# Side-chain preferences of a minibinder against a GYD domain-containing protein

A binder to this site on a GYD domain-containing protein from Alphaproteobacteria faces a mixed chemical problem. The surface is largely helical, and its methionine and alanine side chains lie among asparagines, aspartates and a lysine. Covering the nonpolar groups displaces water from their polar neighbours, which then need other partners.

The target sequence is: MYATSADWSFDSKPDFPDLDNFIANLKAAGAINWHYVMTSETTARTMIVWPDKETAHKALSMVRDDAEATTAQKITSTCEGEIVAGF

The starting binder, of 94 residues, is: SEAERNARHFLEMMEVYAQLSERLKALEAAGVEPEEQPEVDAEADVLEGLLGNSPAFVEHVLAVVARLEPTMTIGGLRRLMAVIRAWYRHQLYV

Folding the sequences together gives this model.
């Protein structure tokens, strides 16, 4: 399994009015789970688990561009890697 | 089934979008200035009329990419990528 993460910045906590549809499309793109973590009042971190690197790379460009276009958030950094331990 | 066809269209458009994004990033890294591309703008206008018809939308995107992708400008790539995102959002809301 493979994990991807992005750090986000914003002026105020984003609104998620269409969260159910976003989650459904992310699952359709192959994501196993998704977590959005508030890391401060103006920052967050997303974590997504994928079956493999190829699945993640096919989906990320559209998912990230859409999130930046439809919310008042900007990506400030990203990281990714193979999951070697977890539950 | 219809759900299986919709899932295939969804994944195919994500893959196409990723390919266009890589080309856009390469042009931007090379310092190429953005330039509008009326031919792509015209194709994107046709695609905006197809947002509710995923089989026709997908078929038209693939044809546009096969014909025009080697010569797309930064402006053309951005315009086409924006209409694919509009289709993606159409799947979310309607």
């Amino acid at each position: 399994m493979y994990a991807t993460s992005a750090d986000w910045s914003f002026d105020s906590k984003p609104d998620f009015p269409d969260l159910d549809n976003f989650i459904a499309n992310l699952k359709a793109a192959g994501a196993i789970n998704w977590h959005y973590v508030m890391t401060s009042e103006t920052t967050a971190r997303t974590m997504i688990v994928w079956p493999d690197k190829e699945t993640a790379h096919k989906a990320l460009s559209m998912v990230r561009d859409d999130a930046e276009a439809t919310t008042a958030q900007k990506i400030t950094s990203t990281c990714e890697g193979e999951i070697v331990a977890g539950f | 089934s219809e759900a299986e066809r919709n899932a295939r269209h969804f994944l195919e458009m994500m893959e196409v979008y990723a390919q266009l994004s890589e080309r856009l990033k390469a042009l931007e890294a090379a310092g190429v200035e953005p330039e509008e591309q009326p031919e792509v703008d015209a194709e994107a206008d046709v695609l905006e009329g197809l947002l509710g018809n995923s089989p026709a939308f997908v078929e038209h995107v693939l044809a546009v990419v096969a014909r025009l992708e080697p010569t797309m400008t930064i402006g053309g790539l951005r315009r086409l990528m924006a209409v694919i995102r509009a289709w993606y959002r159409h799947q979310l809301y309607v």

The binder meets the target mainly through its first and fourth helices. Each step makes one substitution in the current lead, the best binder up to that point, and is judged against it. All structures and binding effects here are computed, not measured, and may be mistaken.

## The polar contacts and their neighbours

The first step changes glutamate 15 to arginine in helix 1, where the glutamate rests against target Lys58. The variant is predicted to bind worse. No reliable bound structure emerges, but repulsion between two positive side chains is a plausible cause.

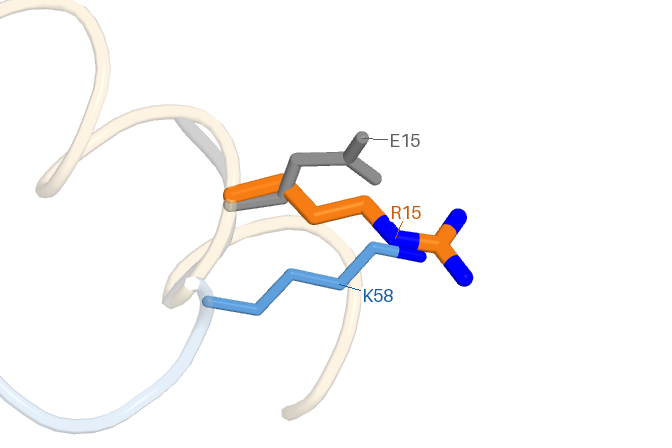
Glutamate 15 to arginine beside target Lys58, overlaid on the earlier pose, with the old side chain gray, the new one orange and the target blue. Each close-up shows one of several predicted models, with close polar atoms joined by dashes; the text goes by what most predictions agree on, which may be fewer bonds.

Further along helix 1, serine 21 to leucine replaces a residue that only grazes target Ser61. The modelled interaction gets weaker, and the binder's placement becomes uncertain. A larger, nonpolar group may sit poorly beside the target's hydroxyl.

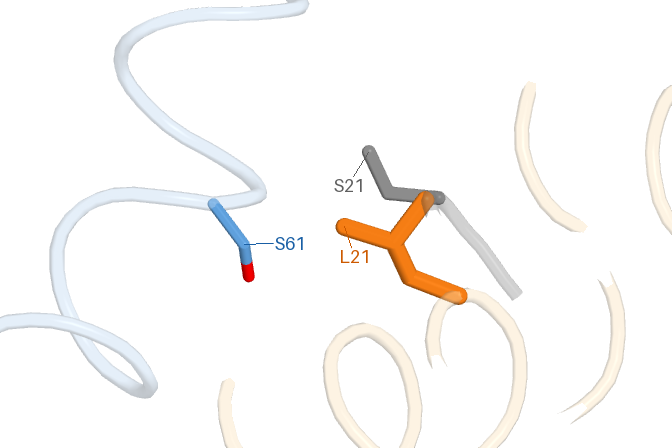
Serine 21 to leucine, with target Ser61.

In helix 4, arginine 89 to leucine removes a side chain that touches target Thr70 and forms a salt bridge with Asp66. This is predicted to be harmful. The new contacts are unresolved, though leucine presumably leaves the carboxylate short of a polar partner.

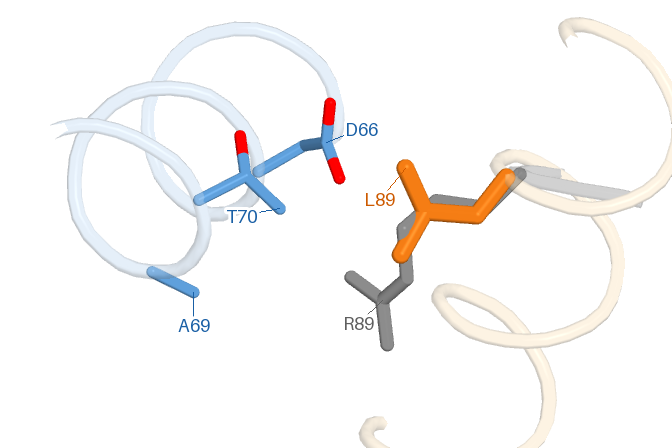
Arginine 89 to leucine, with target Asp66, Ala69 and Thr70.

Alanine 18 to isoleucine enlarges a helix 1 residue lying against target Lys58. Predicted binding is far worse, with no dependable model of the complex. The space probably admits a methyl group but not a bulky branch.

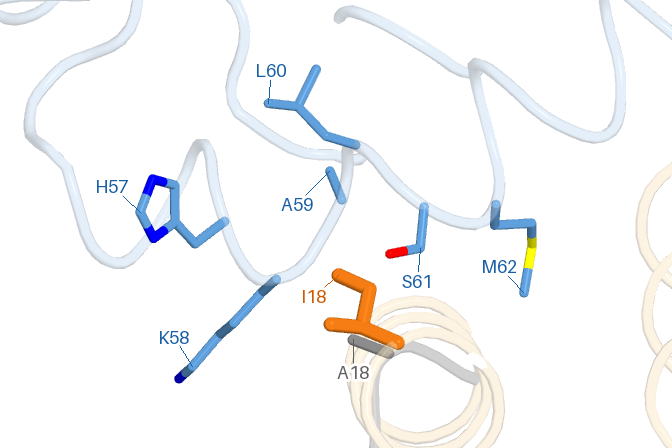
Alanine 18 to isoleucine, overlaid on the earlier pose, with target His57 through Met62.

## The surface around target Asn25 and Met62

Phenylalanine 10 to leucine, also in helix 1, replaces a ring that contacts target Asn25, Ala28 and Ala29. The substitution is predicted to be helpful and enters the current lead. Leucine keeps only the Asn25 contact, so the contacts alone do not explain the gain.

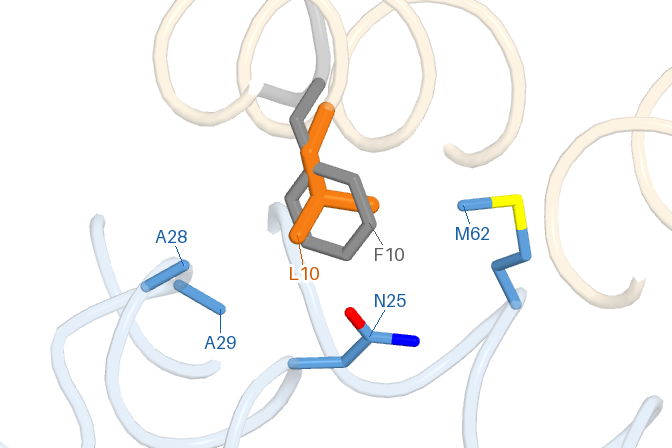
Phenylalanine 10 to leucine, with target Asn25, Ala28, Ala29 and Met62.

One turn along, methionine 14 to isoleucine alters a residue nestled among target Ala29, Ala59 and Met62. The modelled interaction gets much weaker, and no arrangement can be trusted. Both residues are hydrophobic, which suggests that methionine's reach and flexibility matter.

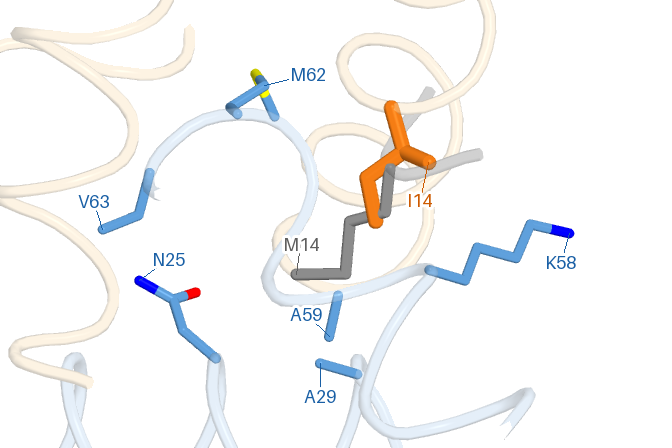
Methionine 14 to isoleucine, with target residues including Ala29, Ala59 and Met62.

On helix 4, tyrosine 88 to leucine removes a ring that lies against target Asn25, Met62 and Asp66. This variant is predicted to bind far worse and cannot be placed reliably. Leucine may be unable to span this partly polar patch.

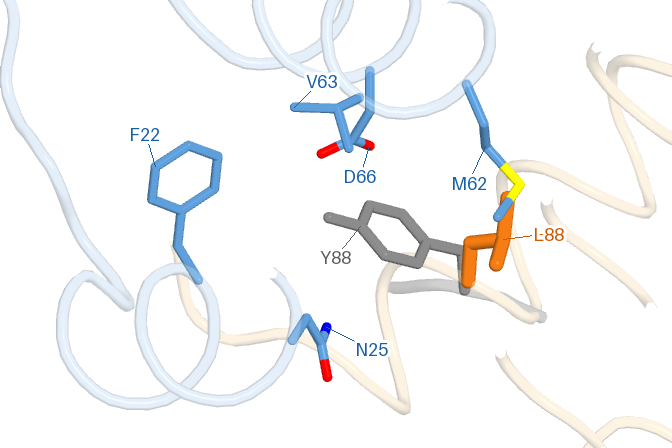
Tyrosine 88 to leucine, overlaid on the earlier pose, near target Asn25, Met62 and Asp66.

Tyrosine 88 to phenylalanine takes only the hydroxyl from the residue making those same contacts. It is predicted to be very harmful, again leaving the complex ill defined. The hydroxyl therefore seems important, although the current lead shows no hydrogen bond from it to the target.

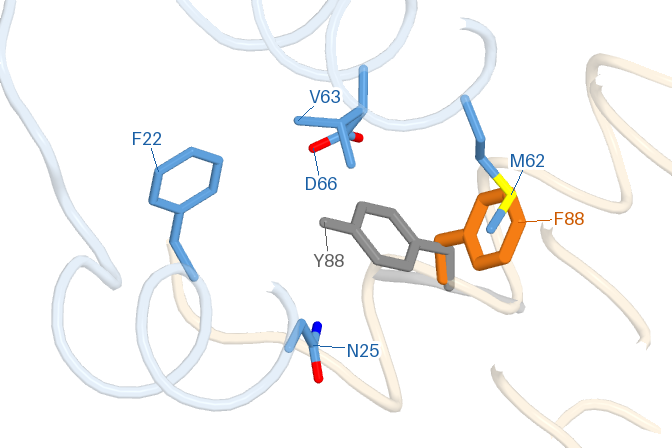
Tyrosine 88 to phenylalanine, overlaid on the earlier pose, near target Asn25, Met62 and Asp66.

Methionine 13 to tyrosine changes a helix 1 residue in marginal contact with target Met62. The modelled interaction becomes far weaker, without a credible bound geometry. So slight a contact explains little, but the rigid ring might disturb the binder's own packing.

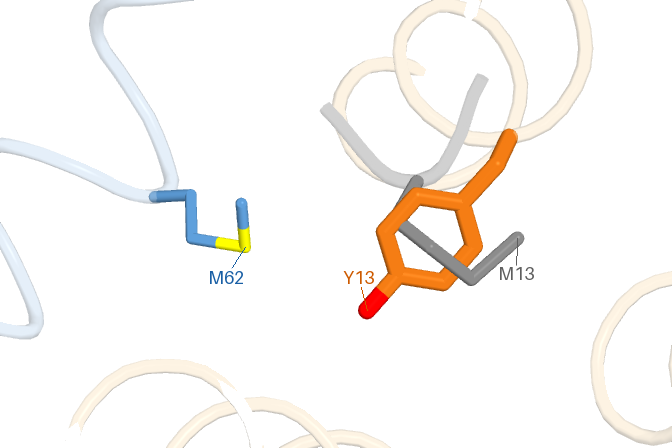
Methionine 13 to tyrosine, overlaid on the earlier pose, with target Met62.

Tyrosine 17 to serine shortens a helix 1 side chain that covers target Ser61, Met62 and Asp65 and hydrogen-bonds to that aspartate. The binder is predicted to bind much worse, and its position is unresolved. Serine's hydroxyl probably falls short of Asp65, and the ring's packing surface is gone.

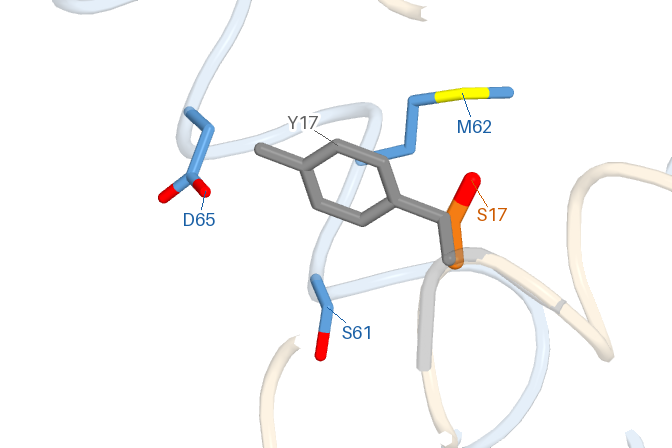
Tyrosine 17 to serine, overlaid on the earlier pose, with target Ser61, Met62 and Asp65.

Tyrosine 88 to glycine deletes the side chain facing target Asn25, Met62 and Asp66. The predicted effect is harmful. The binder shifts, leaving glycine just brushing target Met62 and Val63. Binder Met14 gains target Lys58, binder Ile84 reaches target Met62, and binder Tyr17 trades packing against target Asp65 for a hydrogen bond to the Ser61 backbone. This resettling may be why glycine costs less than leucine or phenylalanine.

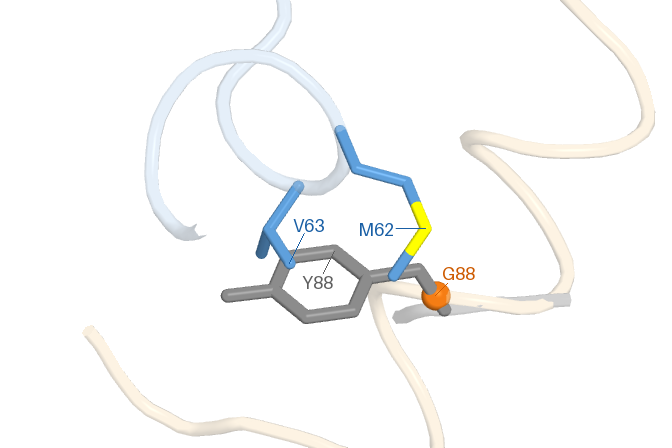
Tyrosine 88 to glycine, with the old binder overlaid on the new pose, near target Met62 and Val63.

## The target's aspartates and asparagines

Arginine 89 to histidine revisits the residue that pairs with target Asp66 and touches Thr70. The exchange is predicted to be harmless but brings no gain, so arginine stays. Histidine keeps the Thr70 contact and hydrogen-bonds to target Asp18 and Asp66. Set beside leucine, this suggests that polar bonding can stand in for the salt bridge.

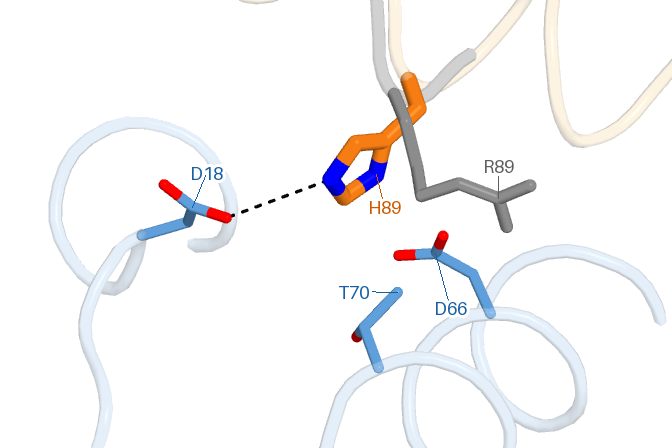
Arginine 89 to histidine, with target Asp18, Asp66 and Thr70.

At the end of helix 4, tyrosine 93 to asparagine replaces a ring that skims target Asn21. The modelled interaction gets stronger, and the substitution is carried forward. Asparagine only brushes target Asp18 and Asn21, but binder Arg89 gains a hydrogen bond to target Thr70, and binder Leu92 now meets target Phe22. The benefit may thus be indirect, with the smaller residue letting its neighbours settle.

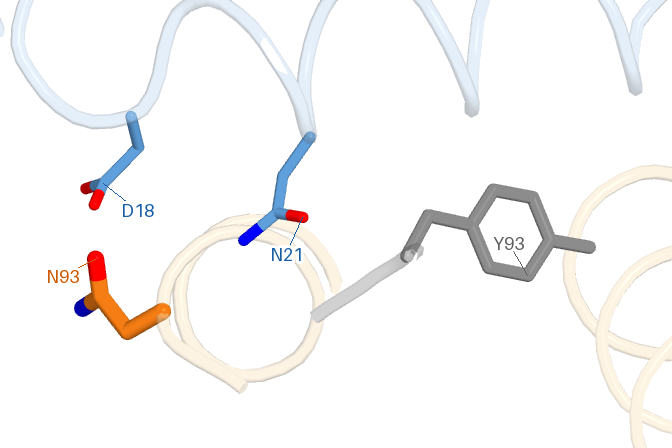
Tyrosine 93 to asparagine, with the old binder overlaid on the new pose, near target Asp18 and Asn21.

Tyrosine 88 to arginine puts a positive charge where the ring meets target Asn25, Met62 and Asp66. Binding is predicted to be far worse. Arginine hydrogen-bonds to Asn25 and touches Met62, but loses Asp66. Binder Arg85 and Asn93 gain contacts, while binder Leu10 leaves target Asn25 and the hydrogen bonds from binder Arg89 to target Thr70 and binder Leu92 to target Asn21 disappear. A flexible, charged chain apparently cannot reproduce tyrosine's fit.

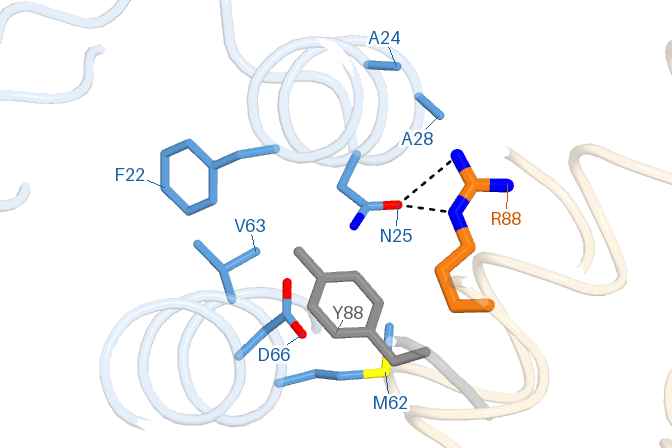
Tyrosine 88 to arginine, with target residues including Asn25, Met62 and Asp66.

Tyrosine 17 to threonine replaces the ring that spans target Ser61 and Met62 and bonds to Asp65. The result is a much weaker modelled interaction with no settled geometry. As with serine, a hydroxyl held close to the backbone probably lacks the reach.

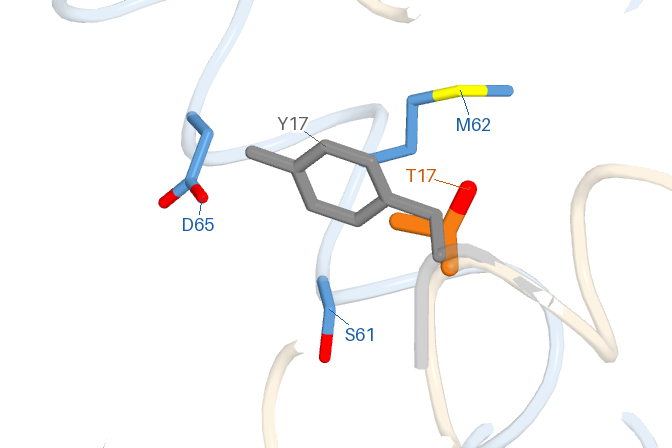
Tyrosine 17 to threonine, overlaid on the earlier pose, with target Ser61, Met62 and Asp65.

Valine 94 to glutamine alters the binder's terminal loop residue, which scarcely reaches target Asn21. This variant is predicted to bind better and becomes the current lead. A backbone hydrogen bond now links the residue to Asn21, although binder Tyr88 loses contact with target Asn25. A polar side chain may suit the chain end and help position its backbone.

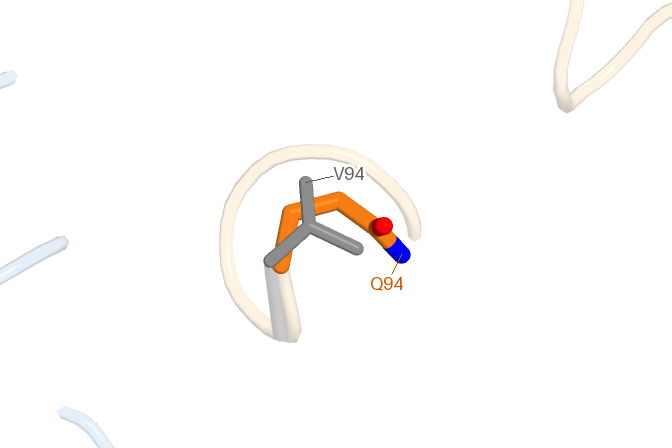
Valine 94 to glutamine, with no target residue near enough to be drawn.

## Helix 1 opposite target Asn25 and Ala29

Leucine 10 to phenylalanine restores the starting residue where leucine touches target Asn25. The reversal is predicted to be harmful. The ring contacts target Asn25 and Met62, while binder Met14 exchanges target Met62 for Lys58, binder Leu92 loses target Asn25, and binder Tyr88 gains target Val63. The outcome agrees with the earlier comparison of these two residues.

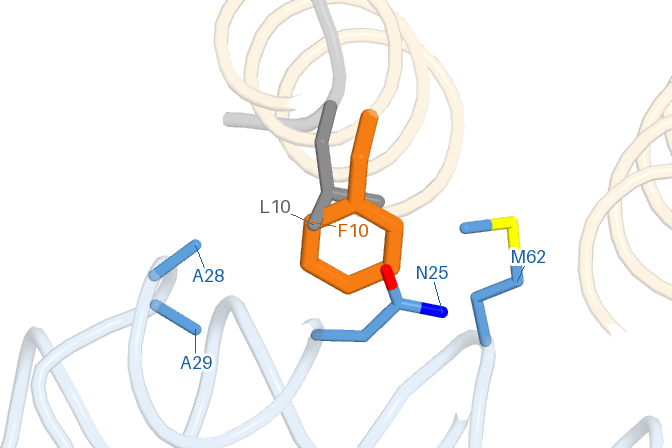
Leucine 10 to phenylalanine, with target Asn25, Ala28, Ala29 and Met62.

Leucine 10 to tyrosine offers a hydroxyl-bearing ring at the same contact with target Asn25. The modelled interaction is about unchanged, and leucine is retained. Contacts rearrange just as with phenylalanine, so neither they nor ring size explain the difference. Perhaps the hydroxyl makes a ring more acceptable in partly polar surroundings.

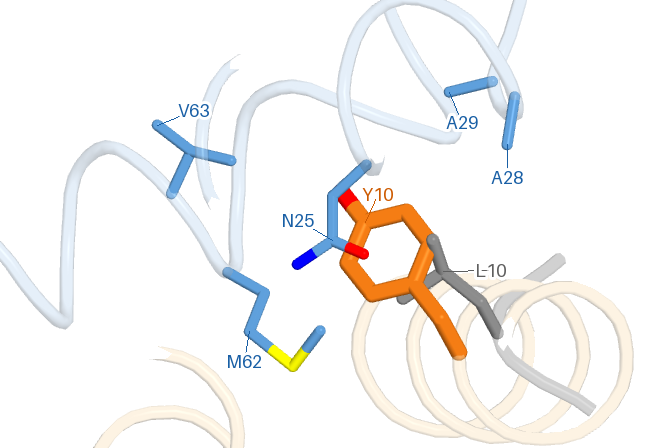
Leucine 10 to tyrosine, with target residues including Asn25, Met62 and Val63.

Leucine 11 to valine trims a side chain resting on target Ala29. The change is predicted to be harmless, with no advantage, and is not adopted. Valine makes only faint contact with target Ala28 and Ala29, suggesting that close packing here contributes little.

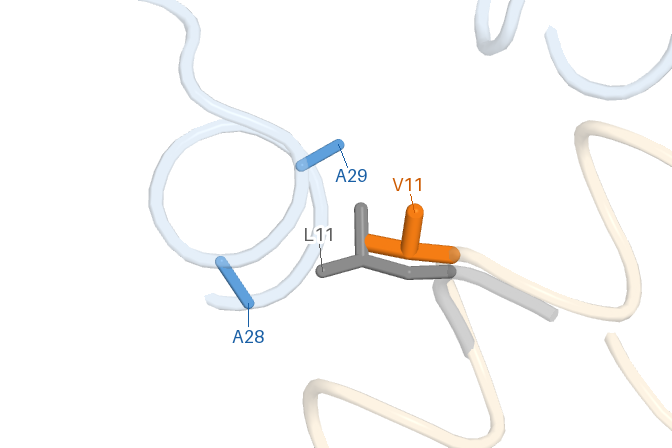
Leucine 11 to valine, with target Ala28 and Ala29.

## The interface as a whole

The best design combines phenylalanine 10 to leucine, tyrosine 93 to asparagine and valine 94 to glutamine. It is predicted to bind far better than the start, and its interface is modelled with confidence.

Its sequence is: SEAERNARHLLEMMEVYAQLSERLKALEAAGVEPEEQPEVDAEADVLEGLLGNSPAFVEHVLAVVARLEPTMTIGGLRRLMAVIRAWYRHQLNQ

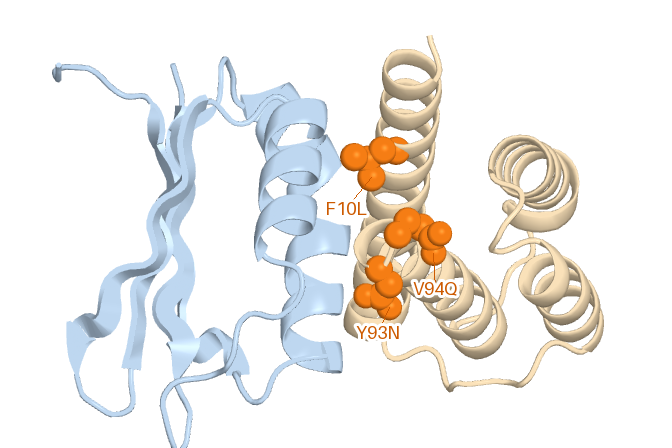
The final complex, with the target pale blue, the binder pale orange and side chains that differ from the start as orange spheres.

The predictions favour a binder that surrounds target Met62 with a flexible methionine at position 14 and tyrosines at 17 and 88, the first of these hydrogen-bonded to target Asp65. Around this centre they favour complementary polar groups: binder Glu15, which forms a salt bridge with target Lys58 in the final model, and arginine or histidine at 89 facing target Asp66. Near target Asn21, which makes backbone hydrogen bonds with binder residues 92 and 94, they prefer asparagine at 93 and glutamine at 94. Binder position 10 accepts leucine or tyrosine, and position 11 leucine or valine.

In the binder, the predictions argue against phenylalanine at 10, isoleucine at 14, positive charge at 15, short side chains at 17 and a nonpolar residue at 89. They also disfavour the bulkier residues tried at 13, 18 and 21, and every tested replacement for Tyr88, even one that lacks only its hydroxyl.